Nanobody design against Bacteroidales L-threonylcarbamoyladenylate synthase

The target is L-threonylcarbamoyladenylate synthase from Bacteroidales, an enzyme that makes a precursor for tRNA modification. Its site combines helical surface with neighboring loops, and the binder is a 114-residue nanobody. Every structure and binding outcome here is computed rather than measured.

Target sequence: MFNAAEMSMQDDIEAAVSVLRGGGVILYPTDTVWGLGCDACNDYAVAHIFDIKRRPSAKSMLLLVSGMEMVSRHVASVPDAARSILADAKRPTTIIYDSVRSISPLLFAEDGSVGIRIPDYHFCAELCRLLGKPIVSTSANISGHPAPAAFAQIDRQIIDAADYVCETGRAGRPQMQPSDIIKVSADGTVTNIRVFDSGLDQRPKG

Starting nanobody: QVQLVETGGGLVQPGGSLRLSCTASGFTFSEYMMTWYRQAPGKQRELVAVIKPTGKYTNYTDSVRGRFTISRDNTKNMVYLQMNSLKPEDTAVYYCNVVASNSWGQGTQVTVSS

Here is the predicted structure of the unmutated complex.
């Protein structure tokens, strides 16, 4: 009897987490596009992602977390406005915080802020939960090249540089619409950086 | 080819100061964040400090925060590390690096001993 079944999603998650725990870089599906990721608390792994991407360092990288409990461990005081925004969110939403802690110093933006998203995607939620730490998320491309819309478009250099390339989602259709981005300062000030139409009409636009 | 040349190391007493310099070439210096790492004998190389491209944001590992100051001069392609209140635990070879580079210079030795 021959079995040609691919690795199960759970096996894939566990393999990826093992690599993350060892300070490796993974190529993985997210709730937006395929990403490069690592343990956000591991300076070597973070530096390795910058190396892979040849990333101009003016841009910060996004963090994925498993939920609000993990946000609370890494944001000194979570503003009530951020909690309200996330509770009402209808789309993937990145909150930029200015009081993030316990992550690599390499990950802060020029103004000292960090963007964090709670992915609505089981694969990513389990990676974060099992690792117990935030996971870096950045698009799977050399900086300055187009961000790939699907696994098949990912540059071989990126694939070859990753320590683990997830099996899950390679044939899937990626979500094409990027997240909303909202900055919430420690004093509660809310600044919309990028917000797509979120009116009460829930019919898709276009 | 990225080239990084560190200078300014030496022997100092505990509580002393040193200023390290790093000359960088082979890339558009002003577009990249720069870092200092250090490696003590038998230890893994560790991040010490980071400075973003404009020089306005810096950050440090906890063991040096408040004692070390990273700075840069984008007109000279130089990065600096001012090290004050030095401790024996700061003894290491210090390396500057452009984030995203696998190129390392020879580093500069800092020895803090009474």
């Amino acid at each position: 009897m021959f079995n040609a079944a691919e690795m199960s999603m759970q096996d894939d998650i566990e393999a990826a987490v093992s690599v993350l725990r060892g300070g490796g870089v993974i190529l993985y599906p997210t709730d937006t596009v395929w990403g490069l990721g690592c343990d956000a608390c591991n300076d070597y792994a973070v530096a390795h992602i910058f190396d892979i991407k040849r990333r101009p360092s003016a841009k910060s990288m996004l963090l994925l977390v498993s939920g609000m409990e993990m946000v609370s461990r890494h944001v000194a005081s979570v503003p009530d406005a951020a909690r309200s925004i996330l509770a009402d969110a209808k789309r993937p939403t990145t909150i930029i915080y200015d009081s993030v802690r316990s992550i690599s110093p390499l990950l802060f933006a020029e103004d000292g802020s960090v963007g964090i998203r709670i992915p609505d995607y089981h694969f990513c939620a389990e990676l974060c939960r099992l690792l117990g730490k935030p996971i870096v998320s950045t698009s799977a491309n050399i900086s300055g090249h187009p961000a790939p819309a699907a696994f098949a478009q990912i540059d071989r250099q990126i694939i070859d540089a990753a320590d683990y390339v997830c099996e899950t989602g390679r044939a899937g259709r990626p979500q094409m619409q990027p997240s909303d981005i909202i900055k919430v300062s420690a004093d509660g000030t809310v600044t919309n950086i990028r917000v797509f139409d979120s009116g009460l009409d829930q019919r898709p636009k276009g | 080819q990225v080239q990084l040349v560190e200078t300014g190391g030496g022997l100092v007493q505990p509580g002393g100061s040193l200023r390290l310099s790093c000359t960088a070439s082979g890339f558009t210096f002003s577009e990249y964040m720069m870092t200092w790492y250090r490696q003590a004998p038998g230890k893994q190389r560790e991040l010490v400090a980071v400075i973003k491209p404009t020089g306005k944001y810096t950050n440090y590992t906890d063991s040096v925060r408040g004692r070390f100051t990273i700075s840069r001069d984008n007109t000279k392609n130089m990065v600096y590390l001012q090290m004050n209140s030095l401790k024996p635990e700061d003894t290491a070879v210090y390396y500057c690096n452009v984030v995203a580079s696998n190129s390392w210079g020879q580093g500069t030795q800092v020895t803090v001993s009474s």

Numbering runs sequentially along each chain and follows no antibody scheme. In the starting model, the binder's Met33, Val99 and Ala100 gather around target Phe50, while its Leu47, Val50 and Asn59 rest on target Pro105. The binder's CDR2 meets the target stretch from Phe108 to Gly112. Each trial mutates the parent sequence, meaning the best design so far, and is compared with it.

The binder with Y57R+V99I is a weaker predicted hit than the parent sequence. In CDR2, Tyr57 lies against target Phe108, Glu110 and Gly112. Arginine hydrogen-bonds to the backbone of target Glu110 and Asp111 but leaves Phe108. In CDR3, Ile99 reaches beyond target Phe50 to Ala47, Pro56 and Leu106. Binder Thr54 also loses a backbone hydrogen bond with target Glu110. The added contacts may not repay these losses, though neither mutation is tested alone.

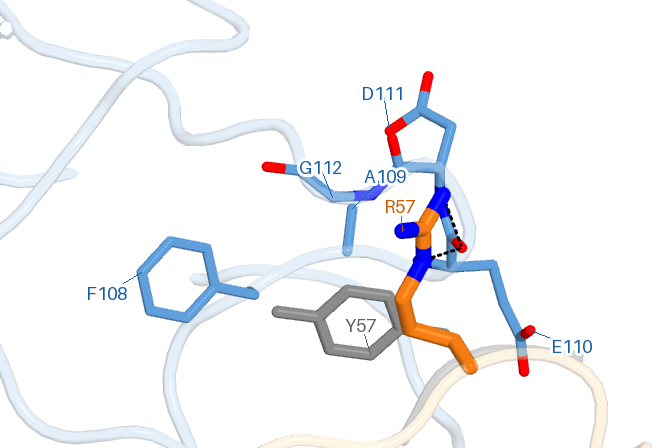
Y57R beside target Phe108 to Gly112, with the old side chain in gray, the new one in orange and target residues in blue. In every panel, a dashed line is a polar contact in that particular model; the text counts only contacts that most of the models share.

The Y57R+N102R form is predicted to perform far worse than the parent sequence. Arg57 again gives up target Phe108, this time without new hydrogen bonds. In CDR3, Arg102 leans on target Asp51, which asparagine only grazes. The missing contact between aromatic rings is a plausible cost common to both Arg57 variants.

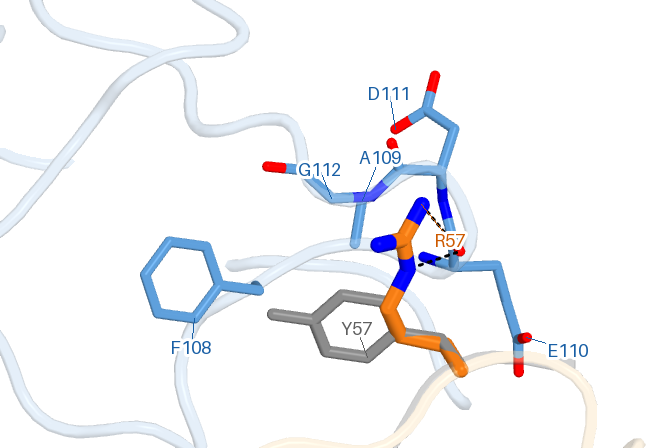
Y57R with target Phe108, Glu110, Asp111 and Gly112.

Y32Q+V50I likely gives a far poorer binder than the parent sequence, by prediction. Tyr32 in CDR1 only brushes target Arg55 and Ser57, and glutamine retains just the touch on Ser57. Val50 in CDR2 sits on target Pro105 and Leu106, whereas the larger isoleucine holds only Pro105. The extra carbon may fit badly, but this pair cannot settle which mutation is responsible.

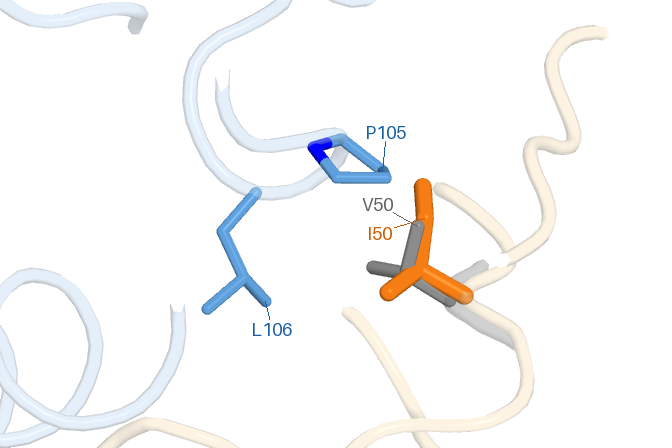
V50I next to target Pro105 and Leu106.

N102R alone is modelled as roughly neutral for affinity. Arginine turns the binder's faint contact with target Asp51 into a salt bridge, yet the parent sequence stays. Pairing charges costs them some of their hydration, which may cancel the gain. This result also points to Y57R, alone or in combination, as the problem in Y57R+N102R.

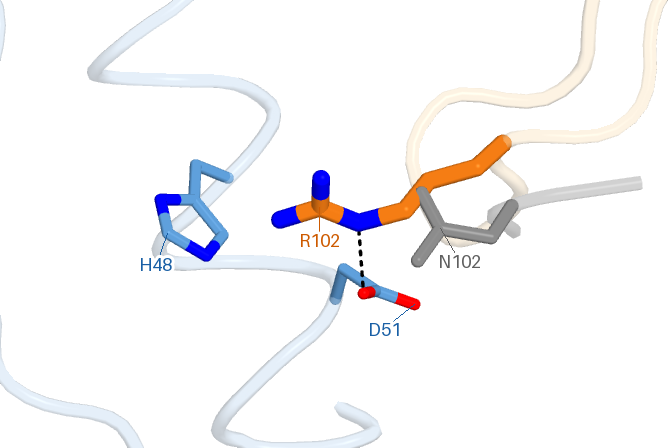
N102R near target His48 and Asp51.

The computed effect of Y57W is unfavorable for binding. Tryptophan preserves the binder's contacts with target Phe108 and Gly112 but loses the one with Glu110. Aromatic character alone therefore seems insufficient, and tyrosine's smaller ring may fit better between these residues.

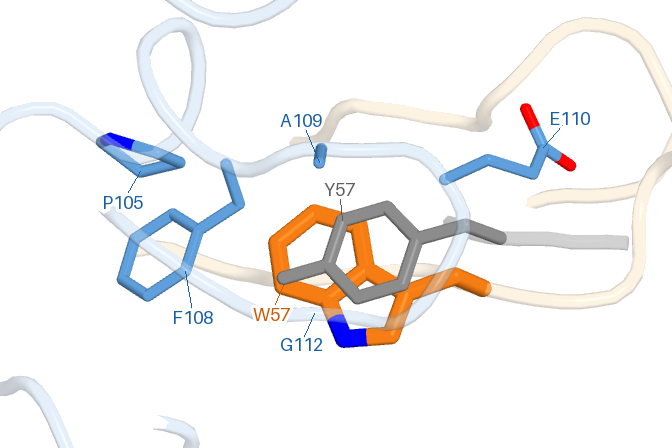
Y57W among target Pro105, Phe108, Glu110 and Gly112.

With K52M, the binder is a far weaker predicted hit than the parent sequence. Lys52 in CDR2 hydrogen-bonds to the backbone of target Ser57 and Phe108 and runs along Phe108, Ala109 and Glu110. The mutant yields no reliable pose. Methionine keeps much of the bulk without the amino group, so it may crowd polar backbone that it cannot satisfy.

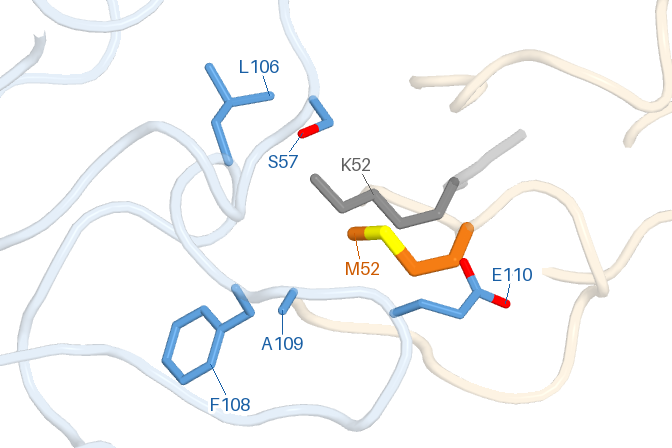
K52M with target Ser57, Leu106, Phe108, Ala109 and Glu110.

Against the target, the N59S form is expected to do worse than the parent sequence. Asn59 in CDR2 rests on target Pro105, while the shorter serine hydrogen-bonds to target Asp43 instead. The binder's framework contacts shift too: Gln44 and Arg45 release target Tyr44, and Leu47 moves from target Asp43 to Tyr44. The new bond apparently does not compensate for leaving Pro105 and disturbing the fit.

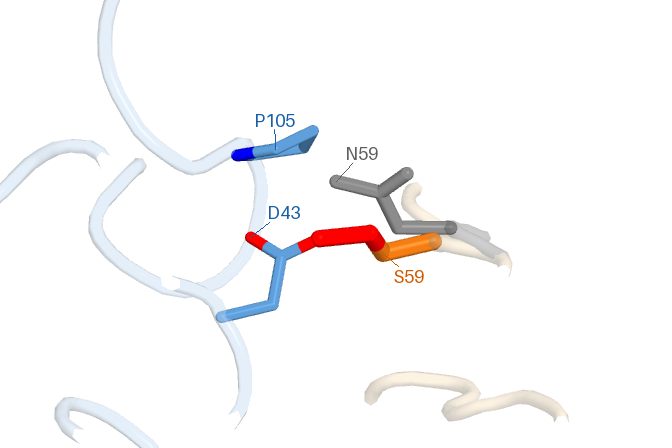
N59S with target Asp43 and Pro105, the old binder laid onto the new pose.

K52V+N59I makes for a much poorer predicted binder than the parent sequence. Branched hydrophobic side chains replace the lysine that bonds to the target's backbone and the asparagine on target Pro105. No dependable pose emerges, so their contacts and separate effects are unknown.

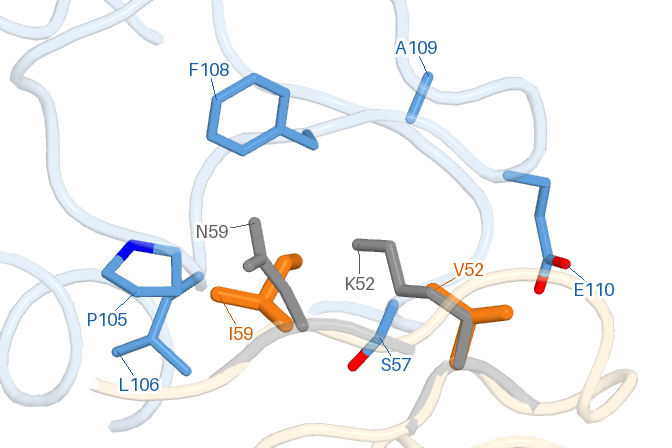
K52V+N59I laid onto the earlier design's pose, near target Ser57, Pro105, Phe108 and Glu110.

The Y57D+V99I variant sharply reduces computed affinity. It cannot be placed on the target with confidence. Aspartate removes the ring that meets target Phe108 and would bring negative charge near target Glu110 and Asp111. That is a plausible cause, although Ile99, replacing the valine on target Phe50, may contribute.

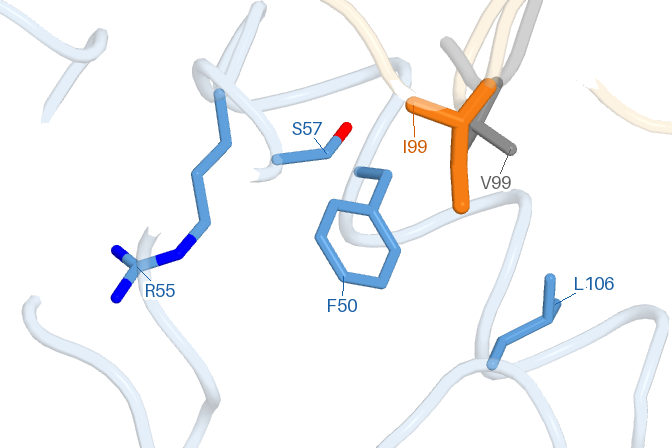
V99I laid onto the earlier design's pose, beside target Phe50, Arg55, Ser57 and Leu106.

Y32I+M33W has a strongly unfavorable predicted effect on binding. In CDR1, Tyr32 makes only light contact, but Met33 fits among target Phe50, Ser57 and Leu106. A rigid tryptophan may be too large for that space. With no trustworthy pose and both residues changed, this remains an inference.

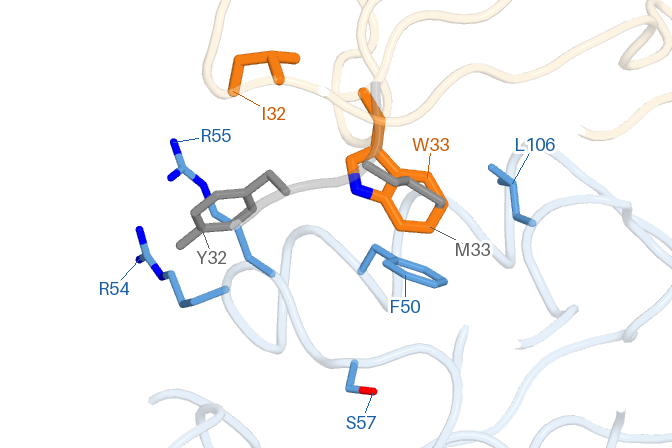
Y32I+M33W near target Phe50, Arg55, Ser57 and Leu106.

The binder carrying K52E+P53A is modelled as a far weaker hit than the parent sequence. It too lacks a convincing pose. Glutamate cannot donate lysine's hydrogen bonds and would face target Glu110 with a like charge. Alanine removes the proline that rests on target Ala58 and may help shape CDR2. Either could be costly.

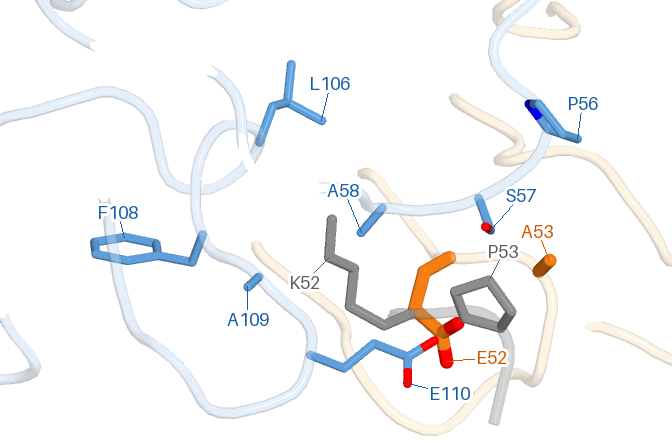
K52E+P53A with target Ser57, Ala58, Phe108 and Glu110.

The M33Q+A100G form is predicted to perform better than the parent sequence. Met33 and Ala100 both press on target Phe50. Gln33 only skims that residue and target Pro56, Ser57, Ala58 and Leu106, while Gly100 lightly touches target Phe50 and Asp51. These looser contacts do not explain the gain, though a polar residue and a more flexible CDR3 might ease the fit. Both mutations are carried forward.

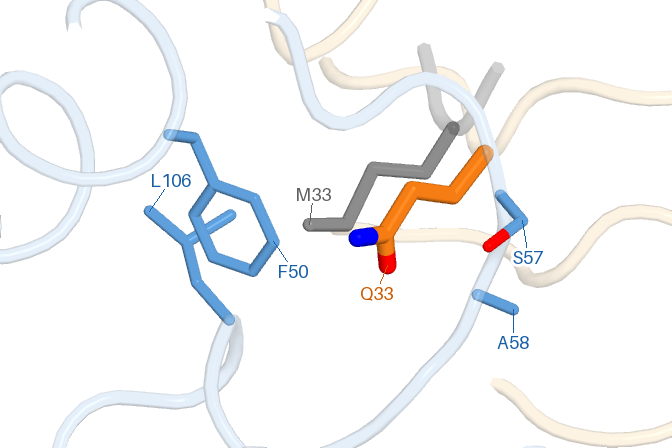
M33Q among target Phe50, Ser57, Ala58 and Leu106.

V50I on its own is likely, in the model, a far poorer binder than the new parent sequence. Isoleucine contacts target Pro105 and Leu106 just as valine does, so the contacts offer no explanation. Together with Y32Q+V50I, the result suggests that binder position 50 has little room for a larger side chain.

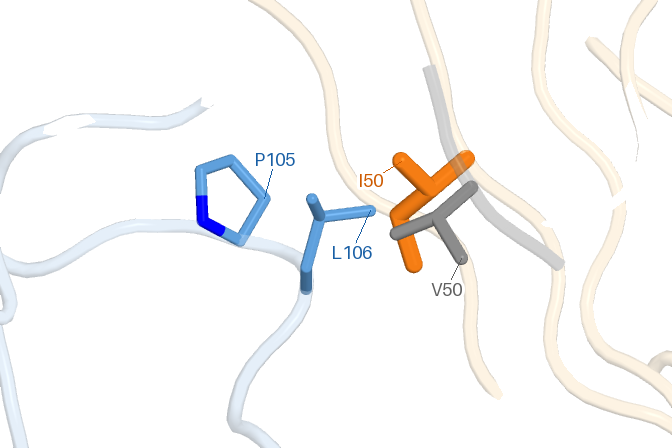
V50I against target Pro105 and Leu106.

Y32L+V50R is a strongly affinity-reducing change by prediction. Leucine replaces a tyrosine that now lies on target Pro56, and arginine puts a long, charged group where valine meets target Pro105 and Leu106. No credible pose results. Crowding at binder position 50 would agree with the isoleucine trials, but Leu32 may share responsibility.

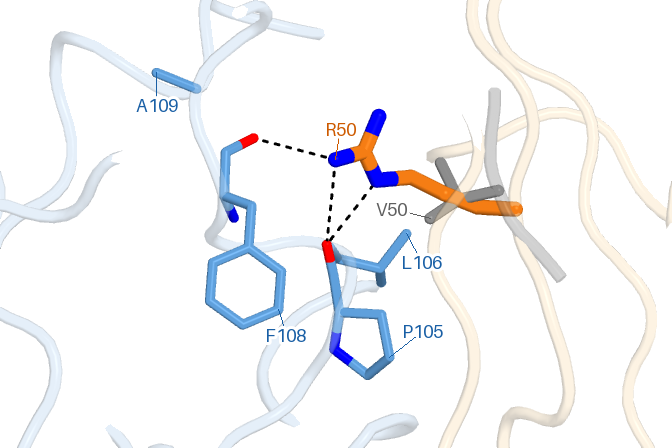
V50R with target Pro105, Leu106, Phe108 and Ala109.

For Q33M+K52M, the computed effect on binding is highly unfavorable. Restored Met33 settles against target Phe50 and Ser57. Met52 stays beside target Glu110 but cannot make lysine's hydrogen bond to the Phe108 backbone. Binder Thr54 also loses its packing and backbone hydrogen bond with Glu110, and binder Tyr32 leaves target Pro56. The outcome echoes K52M alone, although the reversion may add to it.

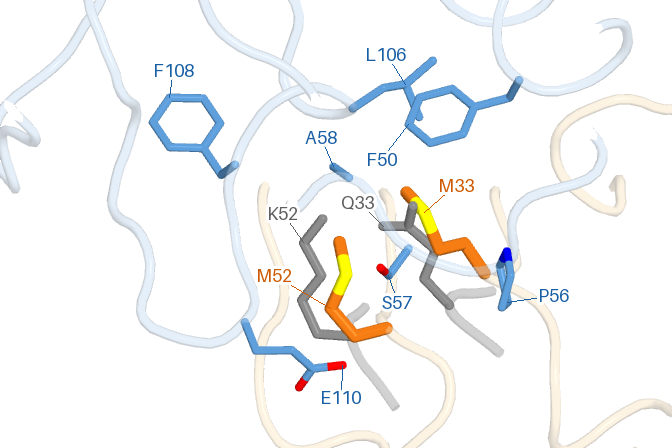
Q33M+K52M with target Phe50, Ser57, Phe108 and Glu110.

The binder with K52G is a stronger predicted hit than the parent sequence. Glycine also forfeits the bond to target Phe108 and scarcely reaches Glu110, but binder Lys56 now lies against Glu110 and makes a backbone hydrogen bond with it. Binder Tyr32 moves from target Pro56 to Arg55, and binder Tyr57 leaves target Gly112. Lysine is thus dispensable in this background. One reading is that a side chain here must satisfy the target's backbone, as methionine, valine and glutamate cannot, whereas having none lets CDR2 resettle. K52G is carried forward.

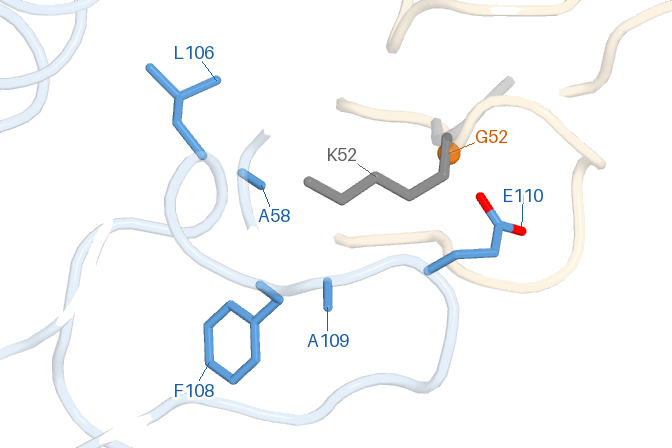
K52G near target Ala58, Leu106, Phe108, Ala109 and Glu110.

The F27Y+V99P form is expected to outperform the parent sequence. In CDR1, Tyr27 grazes target Arg55 just as phenylalanine does, and Pro99 keeps valine's contact with target Phe50. The new contacts are further along CDR3: Gly100 forms a backbone-to-backbone hydrogen bond with target Arg55, and Ser101 lies against the same residue. Proline may hold the loop in a suitable shape, though its effect is not separated from that of Tyr27. Both mutations are kept.

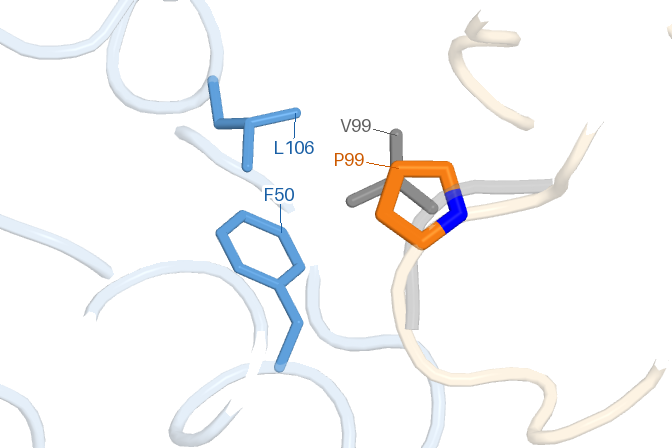
V99P beside target Phe50 and Leu106.

The best design overall is F27Y+M33Q+K52G+V99P+A100G. It is predicted to bind far better than the starting nanobody, and its interface is modelled with confidence.

Final sequence: QVQLVETGGGLVQPGGSLRLSCTASGYTFSEYQMTWYRQAPGKQRELVAVIGPTGKYTNYTDSVRGRFTISRDNTKNMVYLQMNSLKPEDTAVYYCNVPGSNSWGQGTQVTVSS

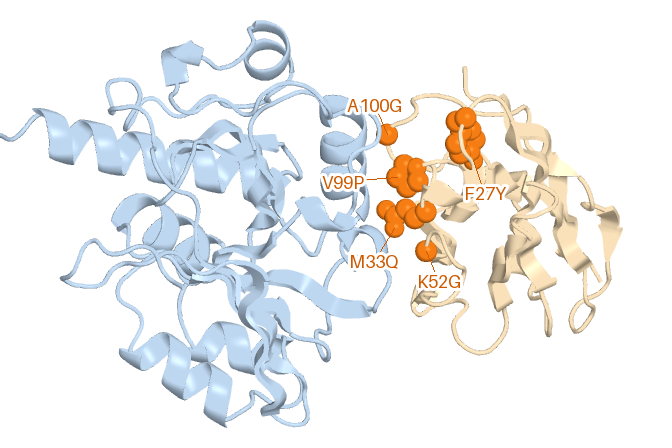
The final complex, with the target in pale blue, the binder in pale orange and side chains that differ from the start as orange spheres.

The predictions favor a closely fitting binder around target Pro105 and Leu106. Binder Leu47 covers both, Val50 and Asn59 rest on Pro105, and the polar Gln33 hydrogen-bonds to the Leu106 backbone. Tyrosine is preferred at binder position 57, where it lies on target Phe108 and Glu110 and bonds to the Pro105 backbone. Glycine is preferred at position 52, with binder Pro53, Thr54 and Lys56 engaging target Glu110. In CDR3, the favored arrangement is a compact Pro99 on target Phe50 followed by Gly100, whose backbone bonds to target Arg55. Binder Tyr32, Val98 and Ser101 also surround that arginine.

The models argue against enlarging binder Val50, putting methionine at 52, tryptophan at 57 or serine at 59. Evidence against tryptophan at 33, valine or glutamate at 52, and charged residues at 50 or 57 comes only from paired mutations. A salt bridge to target Asp51 brings no clear predicted gain, so the predictions favor shape fit and backbone hydrogen bonds over added bulk or charge.